Researcher: An exposed methionine lies beside a cluster of lysines on the strands of our target, a predicted thioesterase from Desemzia.

The target sequence is: MKDYASKLFVVEEKHTAAAMGSGDLAVLATPALVAMVENTAKESIQNLVNPGQTTVGIEIQMNHSAATALGKKVLCKVKLVQQEKRVLVFQFKAMVEDQLIASGIHKRAIVETEKFMSE

The starting design, a helical minibinder of 75 residues, is: GEEEREALIEEARKIMRAAILLNLEFDGGKYSKEEVLDEYRDEYYRLLKESLGISKEDFEEAAELVKEEFKEENN

Modeller: Every structure and binding effect we discuss is computed, and none is measured. Each variant is compared with the baseline, the best design so far.

Researcher: What does p.Ala18Arg + p.Phe26Met + p.Leu47Lys do? On binder helix 1, Ala18 grazes target Leu75, Met95 and Glu97, while Phe26 nestles among target Lys77, Lys79, Gln91, Phe92 and Lys93. On helix 2, Leu47 meets target Ser6, Lys7 and Leu75.

Modeller: Predicted binding is much weaker, with no reliable placement of the binder. Two added positive charges may repel the target's lysines, and losing the ring may cost packing.

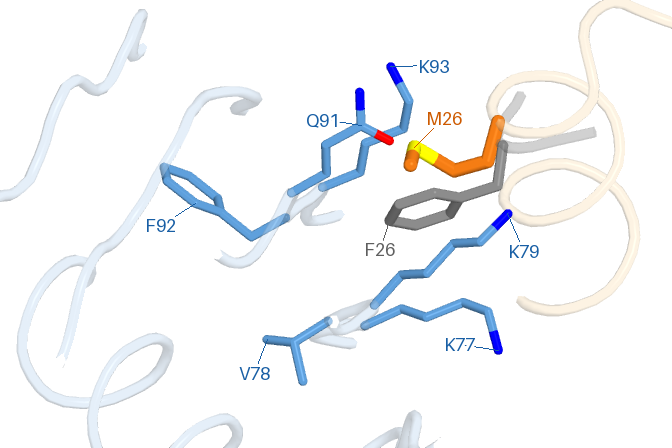
The p.Phe26Met edit is overlaid on the earlier pose by target Lys77, Lys79 and Lys93, with the old side chain gray, the new orange and target residues blue. These views use one predicted model apiece and draw its polar contacts as dashes; a bond that most other predictions lack is treated as absent in the text.

Researcher: And p.Asn23Asp + p.Gly29Asp + p.Asn74Ala? Binder Asn23, on helix 1, hydrogen-bonds to target Lys77. Gly29 in a binder loop and Asn74 on helix 3 make no lasting contact.

Modeller: Predicted affinity is higher, and all three edits enter the baseline. Binder Asp23 forms a salt bridge with target Lys77, which loses its bridge to binder Glu43. The new charge pair plausibly helps, though its effect is not isolated.

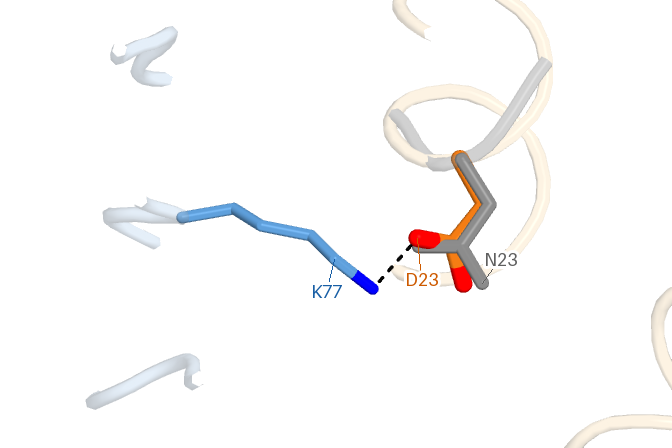
The p.Asn23Asp edit is shown beside target Lys77.

Researcher: What about p.Glu43Gln + p.Leu47Gln on helix 2? In this baseline, binder Glu43 touches target Lys2, and binder Leu47 touches target Lys7 and Leu75.

Modeller: The variant is predicted to bind more weakly. Binder Gln43 moves to target Asp3, Gln47 only skims the surface, and binder Tyr40 and Ser51 leave target Tyr4 and Leu8. Replacing an acid and a hydrophobic group with amides may loosen this helix.

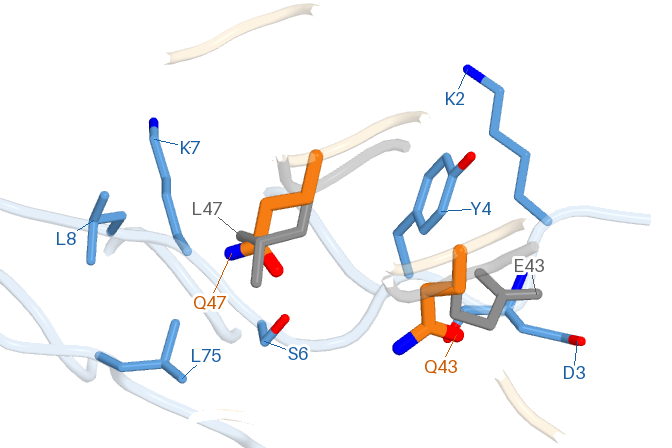
The p.Glu43Gln + p.Leu47Gln edits appear with target Lys2, Asp3, Lys7 and Leu75.

Researcher: How does p.Ala18Val + p.Phe26Ser fare? Binder Ala18 rests against target Glu97, and Phe26 sits in the target's lysine cluster.

Modeller: Predicted affinity is lower. Binder Val18 reaches target Leu75, Met95 and Asp98, and Ser26 hydrogen-bonds to target Lys77 and Lys79, but binder Arg17 and Leu21 lose their contacts. The gains apparently cannot repay those losses and the missing ring.

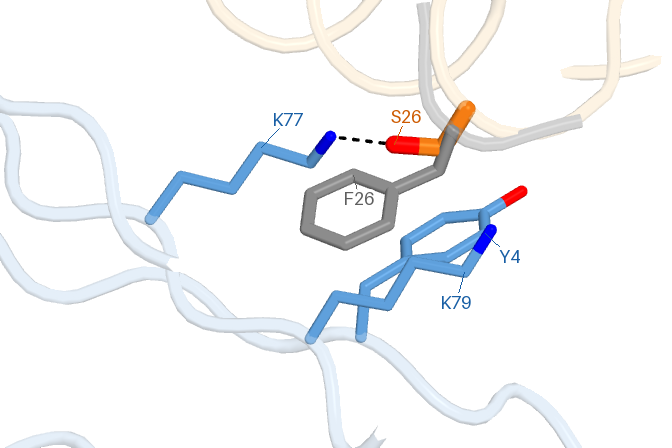
The p.Phe26Ser edit is shown by target Tyr4, Lys77 and Lys79, with the old binder overlaid on the new pose.

Researcher: Take p.Leu22Trp + p.Phe26Tyr + p.Tyr40Phe. Binder Leu22 lies against target Leu75, Lys77, Lys93 and Met95, one turn from Phe26 among the lysines. Binder Tyr40 touches target Tyr4.

Modeller: Predicted binding is far weaker, and no dependable pose emerges. Enlarging two neighbouring core residues may overcrowd the interface.

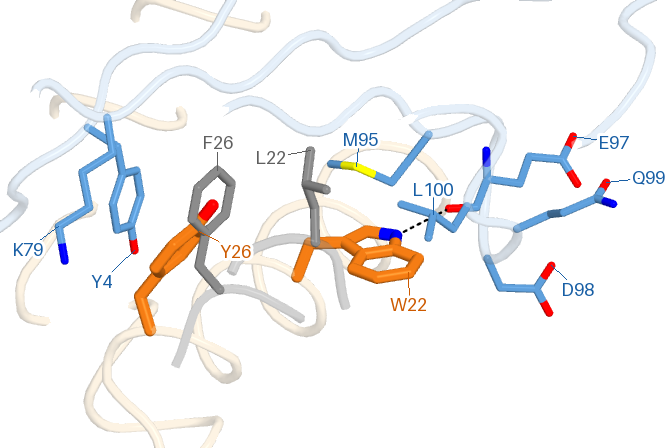
The p.Leu22Trp + p.Phe26Tyr edits appear with target Tyr4, Lys79, Met95 and Leu100.

Researcher: And p.Ala18Gly + p.Arg46Leu? Binder Ala18 touches target Glu97, while Arg46 on helix 2 sits near the like charge of target Lys2.

Modeller: Predicted affinity is lower. Binder Gly18 hardly reaches the target, Leu46 has no stable partner, and Glu25 leaves target Leu100. Glycine's missing methyl and poor helix propensity may outweigh any relief from repulsion.

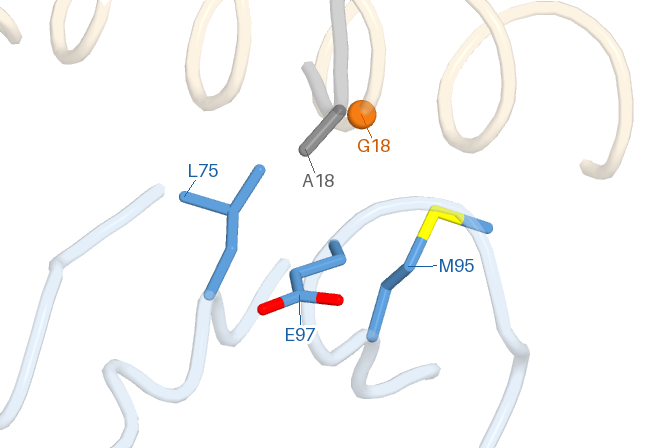
The p.Ala18Gly edit is drawn with target Leu75, Met95 and Glu97.

Researcher: What of p.Leu21Ile + p.Glu25Lys + p.Arg46Ile? Binder Leu21 contacts target Met95 and Asp98, Glu25 contacts target Lys93 and Leu100, and Arg46 is near target Lys2.

Modeller: This variant is predicted to bind more weakly. Binder Ile21 keeps only target Met95, Lys25 lies against target Lys93 and Met95, and Ile46 makes no lasting contact. Placing lysine beside lysine probably contributes.

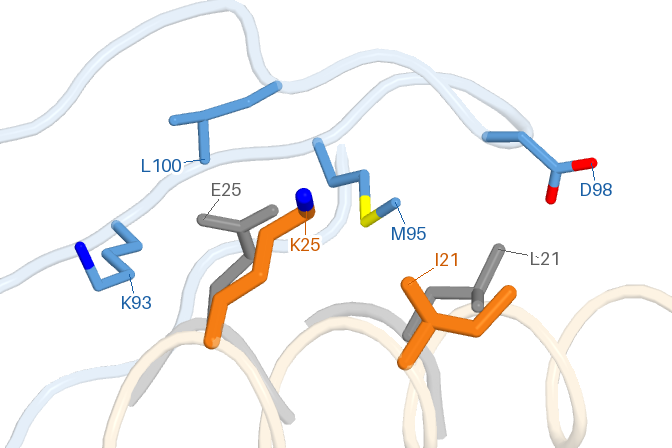
The p.Leu21Ile + p.Glu25Lys edits appear with target Lys93, Met95, Asp98 and Leu100.

Researcher: And p.Arg17Gln + p.Leu47Met? Binder Arg17 forms a salt bridge with target Asp98, and Leu47 leans on target Lys7 and Leu75.

Modeller: Predicted binding is weaker. Binder Met47 keeps leucine's partners and adds target Ser6, but the bridge disappears, as do binder Leu21's contacts. That bridge may hold this stretch of helix 1 against the target loop.

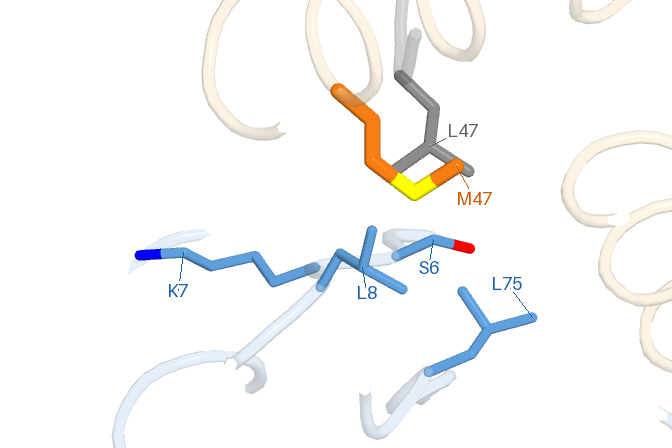
The p.Leu47Met edit is shown with target Ser6, Lys7, Leu8 and Leu75.

Researcher: How about p.Tyr40Ile + p.Lys49Ala? On binder helix 2, Tyr40 meets target Tyr4, while Lys49 has no regular partner.

Modeller: Predicted affinity is lower. Binder Ile40 merely brushes target Met1, and the Tyr4 contact is gone. A short branched side chain may lack the ring's reach.

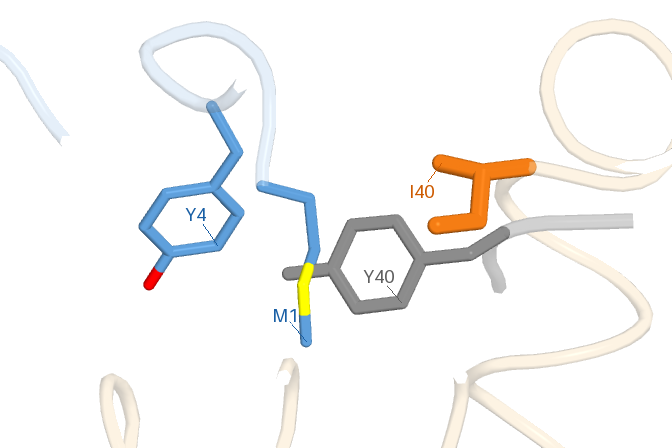
The p.Tyr40Ile edit is drawn with target Met1 and Tyr4.

Researcher: Consider p.Asp27Glu + p.Leu47Val. Binder Asp27, on helix 1, just grazes target Lys79, and Leu47 touches target Lys7 and Leu75.

Modeller: The variant is predicted to bind more tightly, so both edits join the baseline. Binder Glu27 forms a salt bridge with target Lys79, while Val47 settles against target Ser6 and Ser51 leaves target Leu8. Glutamate's extra methylene probably supplies useful reach, but valine may also contribute.

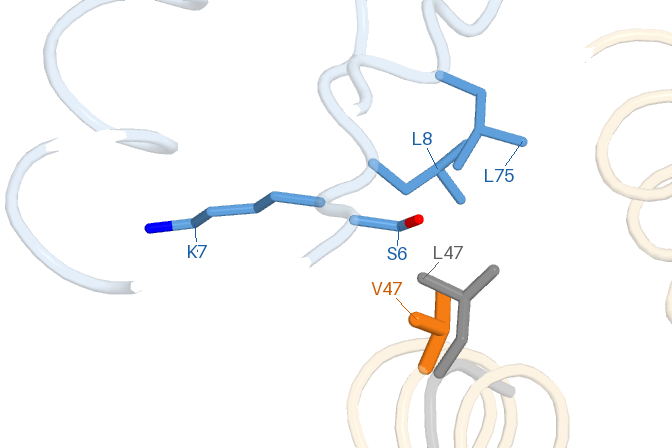
The p.Leu47Val edit appears with target Ser6, Lys7, Leu8 and Leu75.

Researcher: What does p.Ala19Glu + p.Phe26His do? Binder Ala19 lightly touches target Leu75, and Phe26 occupies the target's lysine cluster.

Modeller: Predicted binding is much weaker, and the binder shifts. Its Glu19 gains a salt bridge to target Lys77 and a hydrogen bond to target Ser6. Binder His26 hydrogen-bonds to target Lys79 and touches Tyr4, but loses phenylalanine's other partners, and binder Leu22 leaves target Leu75. New polar bonds seem a poor trade for core packing.

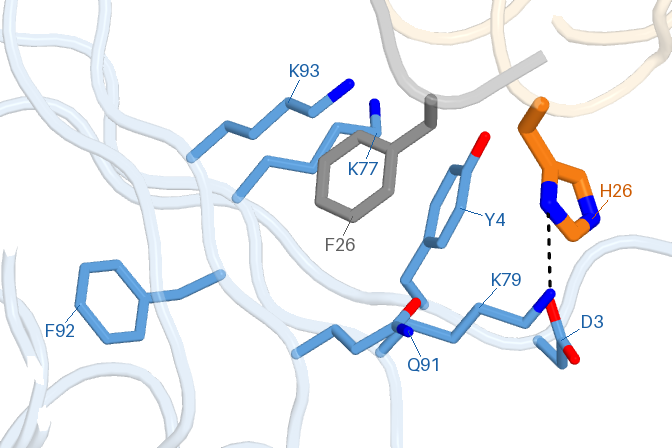
The p.Phe26His edit is shown with target Tyr4, Lys77, Lys79 and Lys93.

Researcher: And p.Ala19Val + p.Glu43Ser? Binder Ala19 skims target Leu75. Binder Glu43 now touches target Tyr4 and hydrogen-bonds to the backbone of target Ser6.

Modeller: Predicted affinity is far lower, without a trustworthy pose. Valine may crowd a tight space, and serine may be too short to replace glutamate.

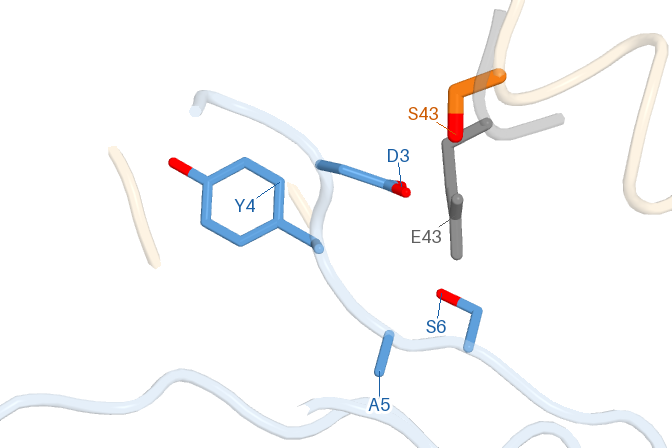
The p.Glu43Ser edit is drawn with target Asp3, Tyr4, Ala5 and Ser6.

Researcher: What about p.Leu22Ala + p.Asp23Glu + p.Glu43Phe? Binder Leu22 covers the patch around target Leu75 and Met95, Asp23 pairs with target Lys77, and Glu43 meets target Tyr4 and Ser6.

Modeller: It is predicted to bind much more weakly, and its placement is uncertain. Alanine probably leaves a hydrophobic gap, and a phenylalanine side chain cannot keep glutamate's hydrogen bond.

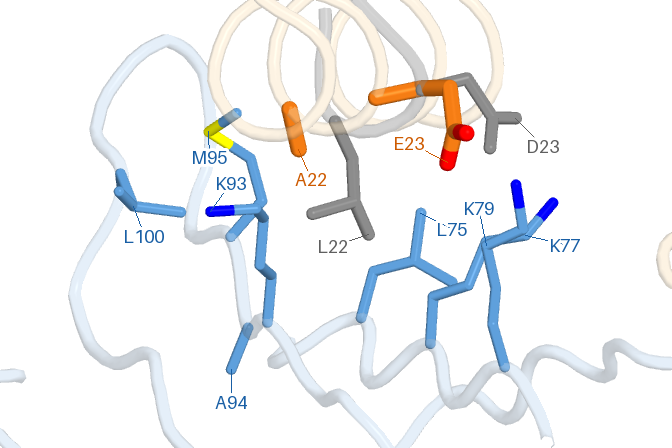
The p.Leu22Ala + p.Asp23Glu edits are overlaid on the earlier pose by target Leu75, Lys77, Lys93 and Met95.

Researcher: And p.Phe26Asn + p.Glu43Gly + p.Val47Ala? Binder Phe26 sits among the target's lysines, while binder Glu43 and Val47 both contact target Ser6.

Modeller: Predicted binding is far weaker, with no convincing docked arrangement. All three side chains shrink, which likely strips contact from both helices.

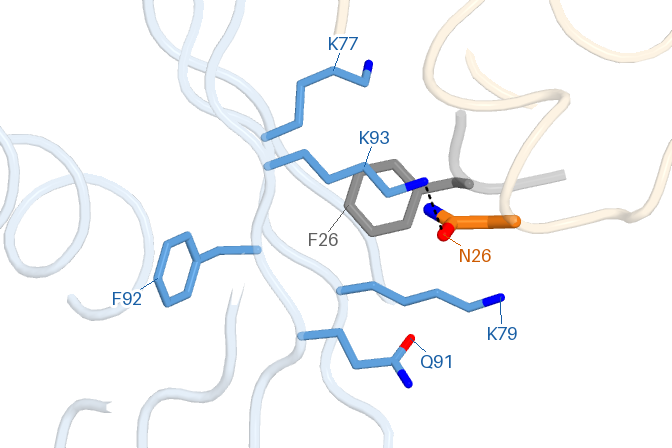
The p.Phe26Asn edit appears with target Lys77, Lys79, Gln91, Phe92 and Lys93.

Researcher: How does p.Ala19Tyr + p.Phe26Asp + p.Arg46Leu fare? Binder Ala19 borders target Leu75, Phe26 fills the lysine cluster, and Arg46 now hydrogen-bonds to the backbone of target Ser6.

Modeller: Predicted affinity is much lower, and the pose is unresolved. Despite its complementary charge, aspartate probably cannot cover the lysines' hydrocarbon stems as a ring does. Tyrosine's bulk and the loss of arginine's hydrogen bond could also matter.

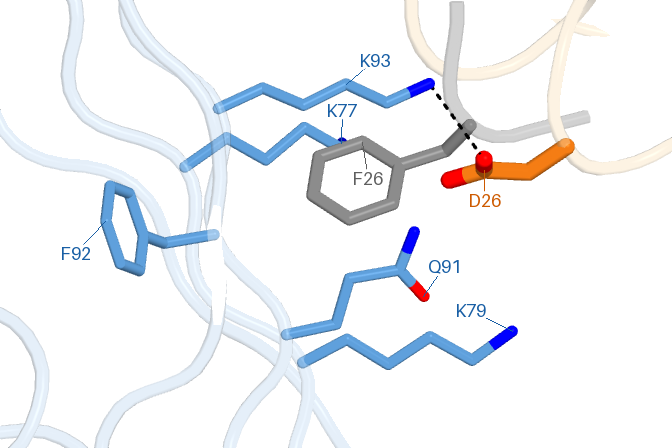
The p.Phe26Asp edit is shown with target Lys77, Lys79, Gln91, Phe92 and Lys93.

Researcher: Take p.Leu22Tyr + p.Glu25Trp. Binder Leu22 and Glu25 share target Lys93, with Leu22 also against target Met95 and Glu25 against target Leu100.

Modeller: The variant is predicted to bind far more weakly and cannot be placed reliably. Two large rings may not fit between the helix and the sheet.

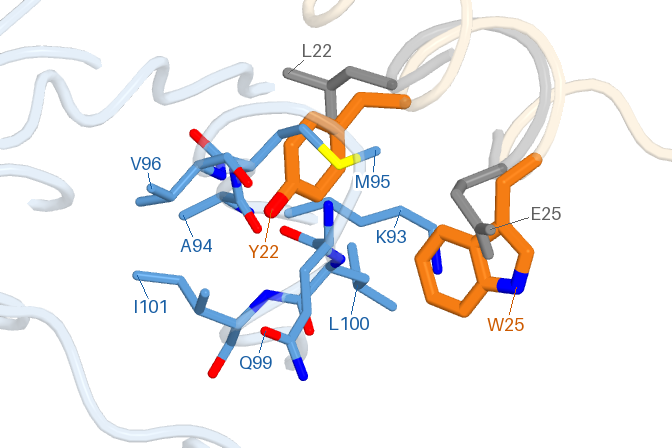
The p.Leu22Tyr + p.Glu25Trp edits are overlaid on the earlier pose by target Lys93, Met95 and Leu100.

Researcher: And p.Glu11Leu + p.Ile15Val + p.Asp23Tyr? On binder helix 1, Glu11 and Asp23 form salt bridges with target Lys73 and Lys77, and Ile15 touches target Leu8.

Modeller: Predicted binding is much weaker, leaving no clear pose. Removing two acids that pair with lysines is a likely cause.

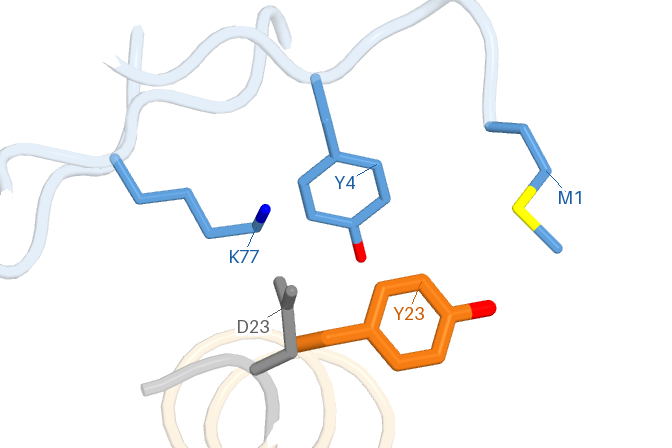
The p.Asp23Tyr edit is drawn with target Met1, Tyr4 and Lys77.

Researcher: What about p.Ile15Val + p.Ala18Ser? Binder Ile15 touches target Leu8, and Ala18 touches target Glu97.

Modeller: Predicted affinity is higher, and both edits are kept. Binder Val15 retains target Leu8, which binder Ser51 regains. Binder Ser18 adds a hydrogen bond to the backbone of target Glu97. A small hydroxyl plausibly secures the loop without crowding it, though neither edit is tested alone.

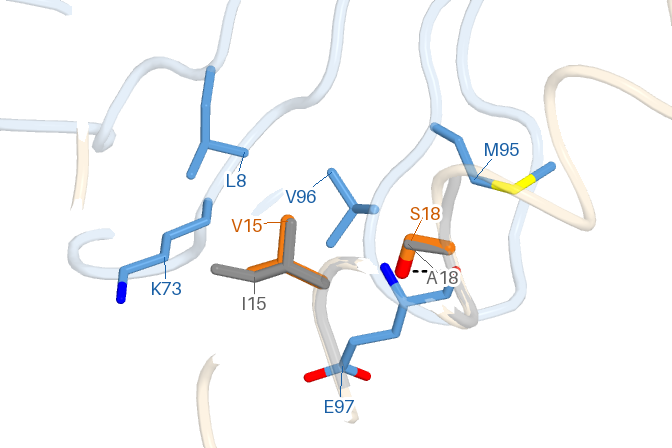
The p.Ile15Val + p.Ala18Ser edits appear with target Leu8, Met95 and Glu97.

Researcher: Which design is best overall?

Modeller: The one carrying p.Ile15Val + p.Ala18Ser + p.Asn23Asp + p.Asp27Glu + p.Gly29Asp + p.Leu47Val + p.Asn74Ala. Its predicted binding is much stronger than the starting design's, and its interface is modelled with confidence.

Its sequence is: GEEEREALIEEARKVMRSAILLDLEFEGDKYSKEEVLDEYRDEYYRVLKESLGISKEDFEEAAELVKEEFKEEAN

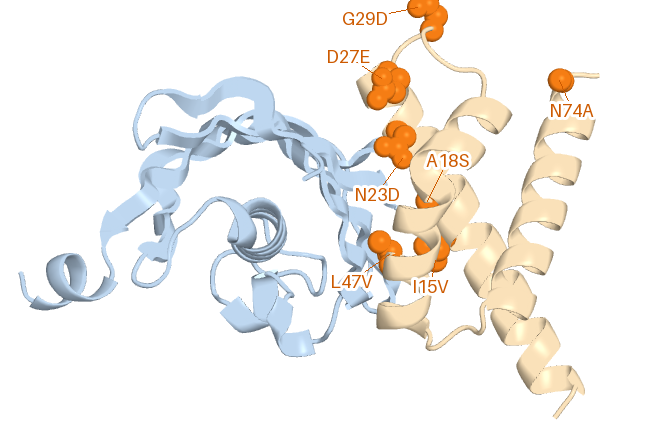
The final complex shows the target in pale blue and the binder in pale orange, with side chains that differ from the start as orange spheres.

Researcher: So what does this target want from a binder?

Modeller: The predictions favor a hydrophobic centre of binder Leu22 and Phe26, lying on target Leu75, Met95 and the lysine stems. Around it they favor matched charges: binder Glu11, Asp23 and Glu27 for target Lys73, Lys77 and Lys79, and binder Arg17 for target Asp98. Binder position 18 suits a small hydrogen-bond donor, and position 15 an aliphatic group. On helix 2, aromatic Tyr40, acidic Glu43 and compact Val47 cover target Tyr4 and Ser6.

Because the edits come in groups, lessons about single positions remain inferences. The predictions argue against resizing binder Leu22, replacing Phe26, enlarging Ala19, adding positive charge near the target's lysines, or giving up central packing for extra polar bonds.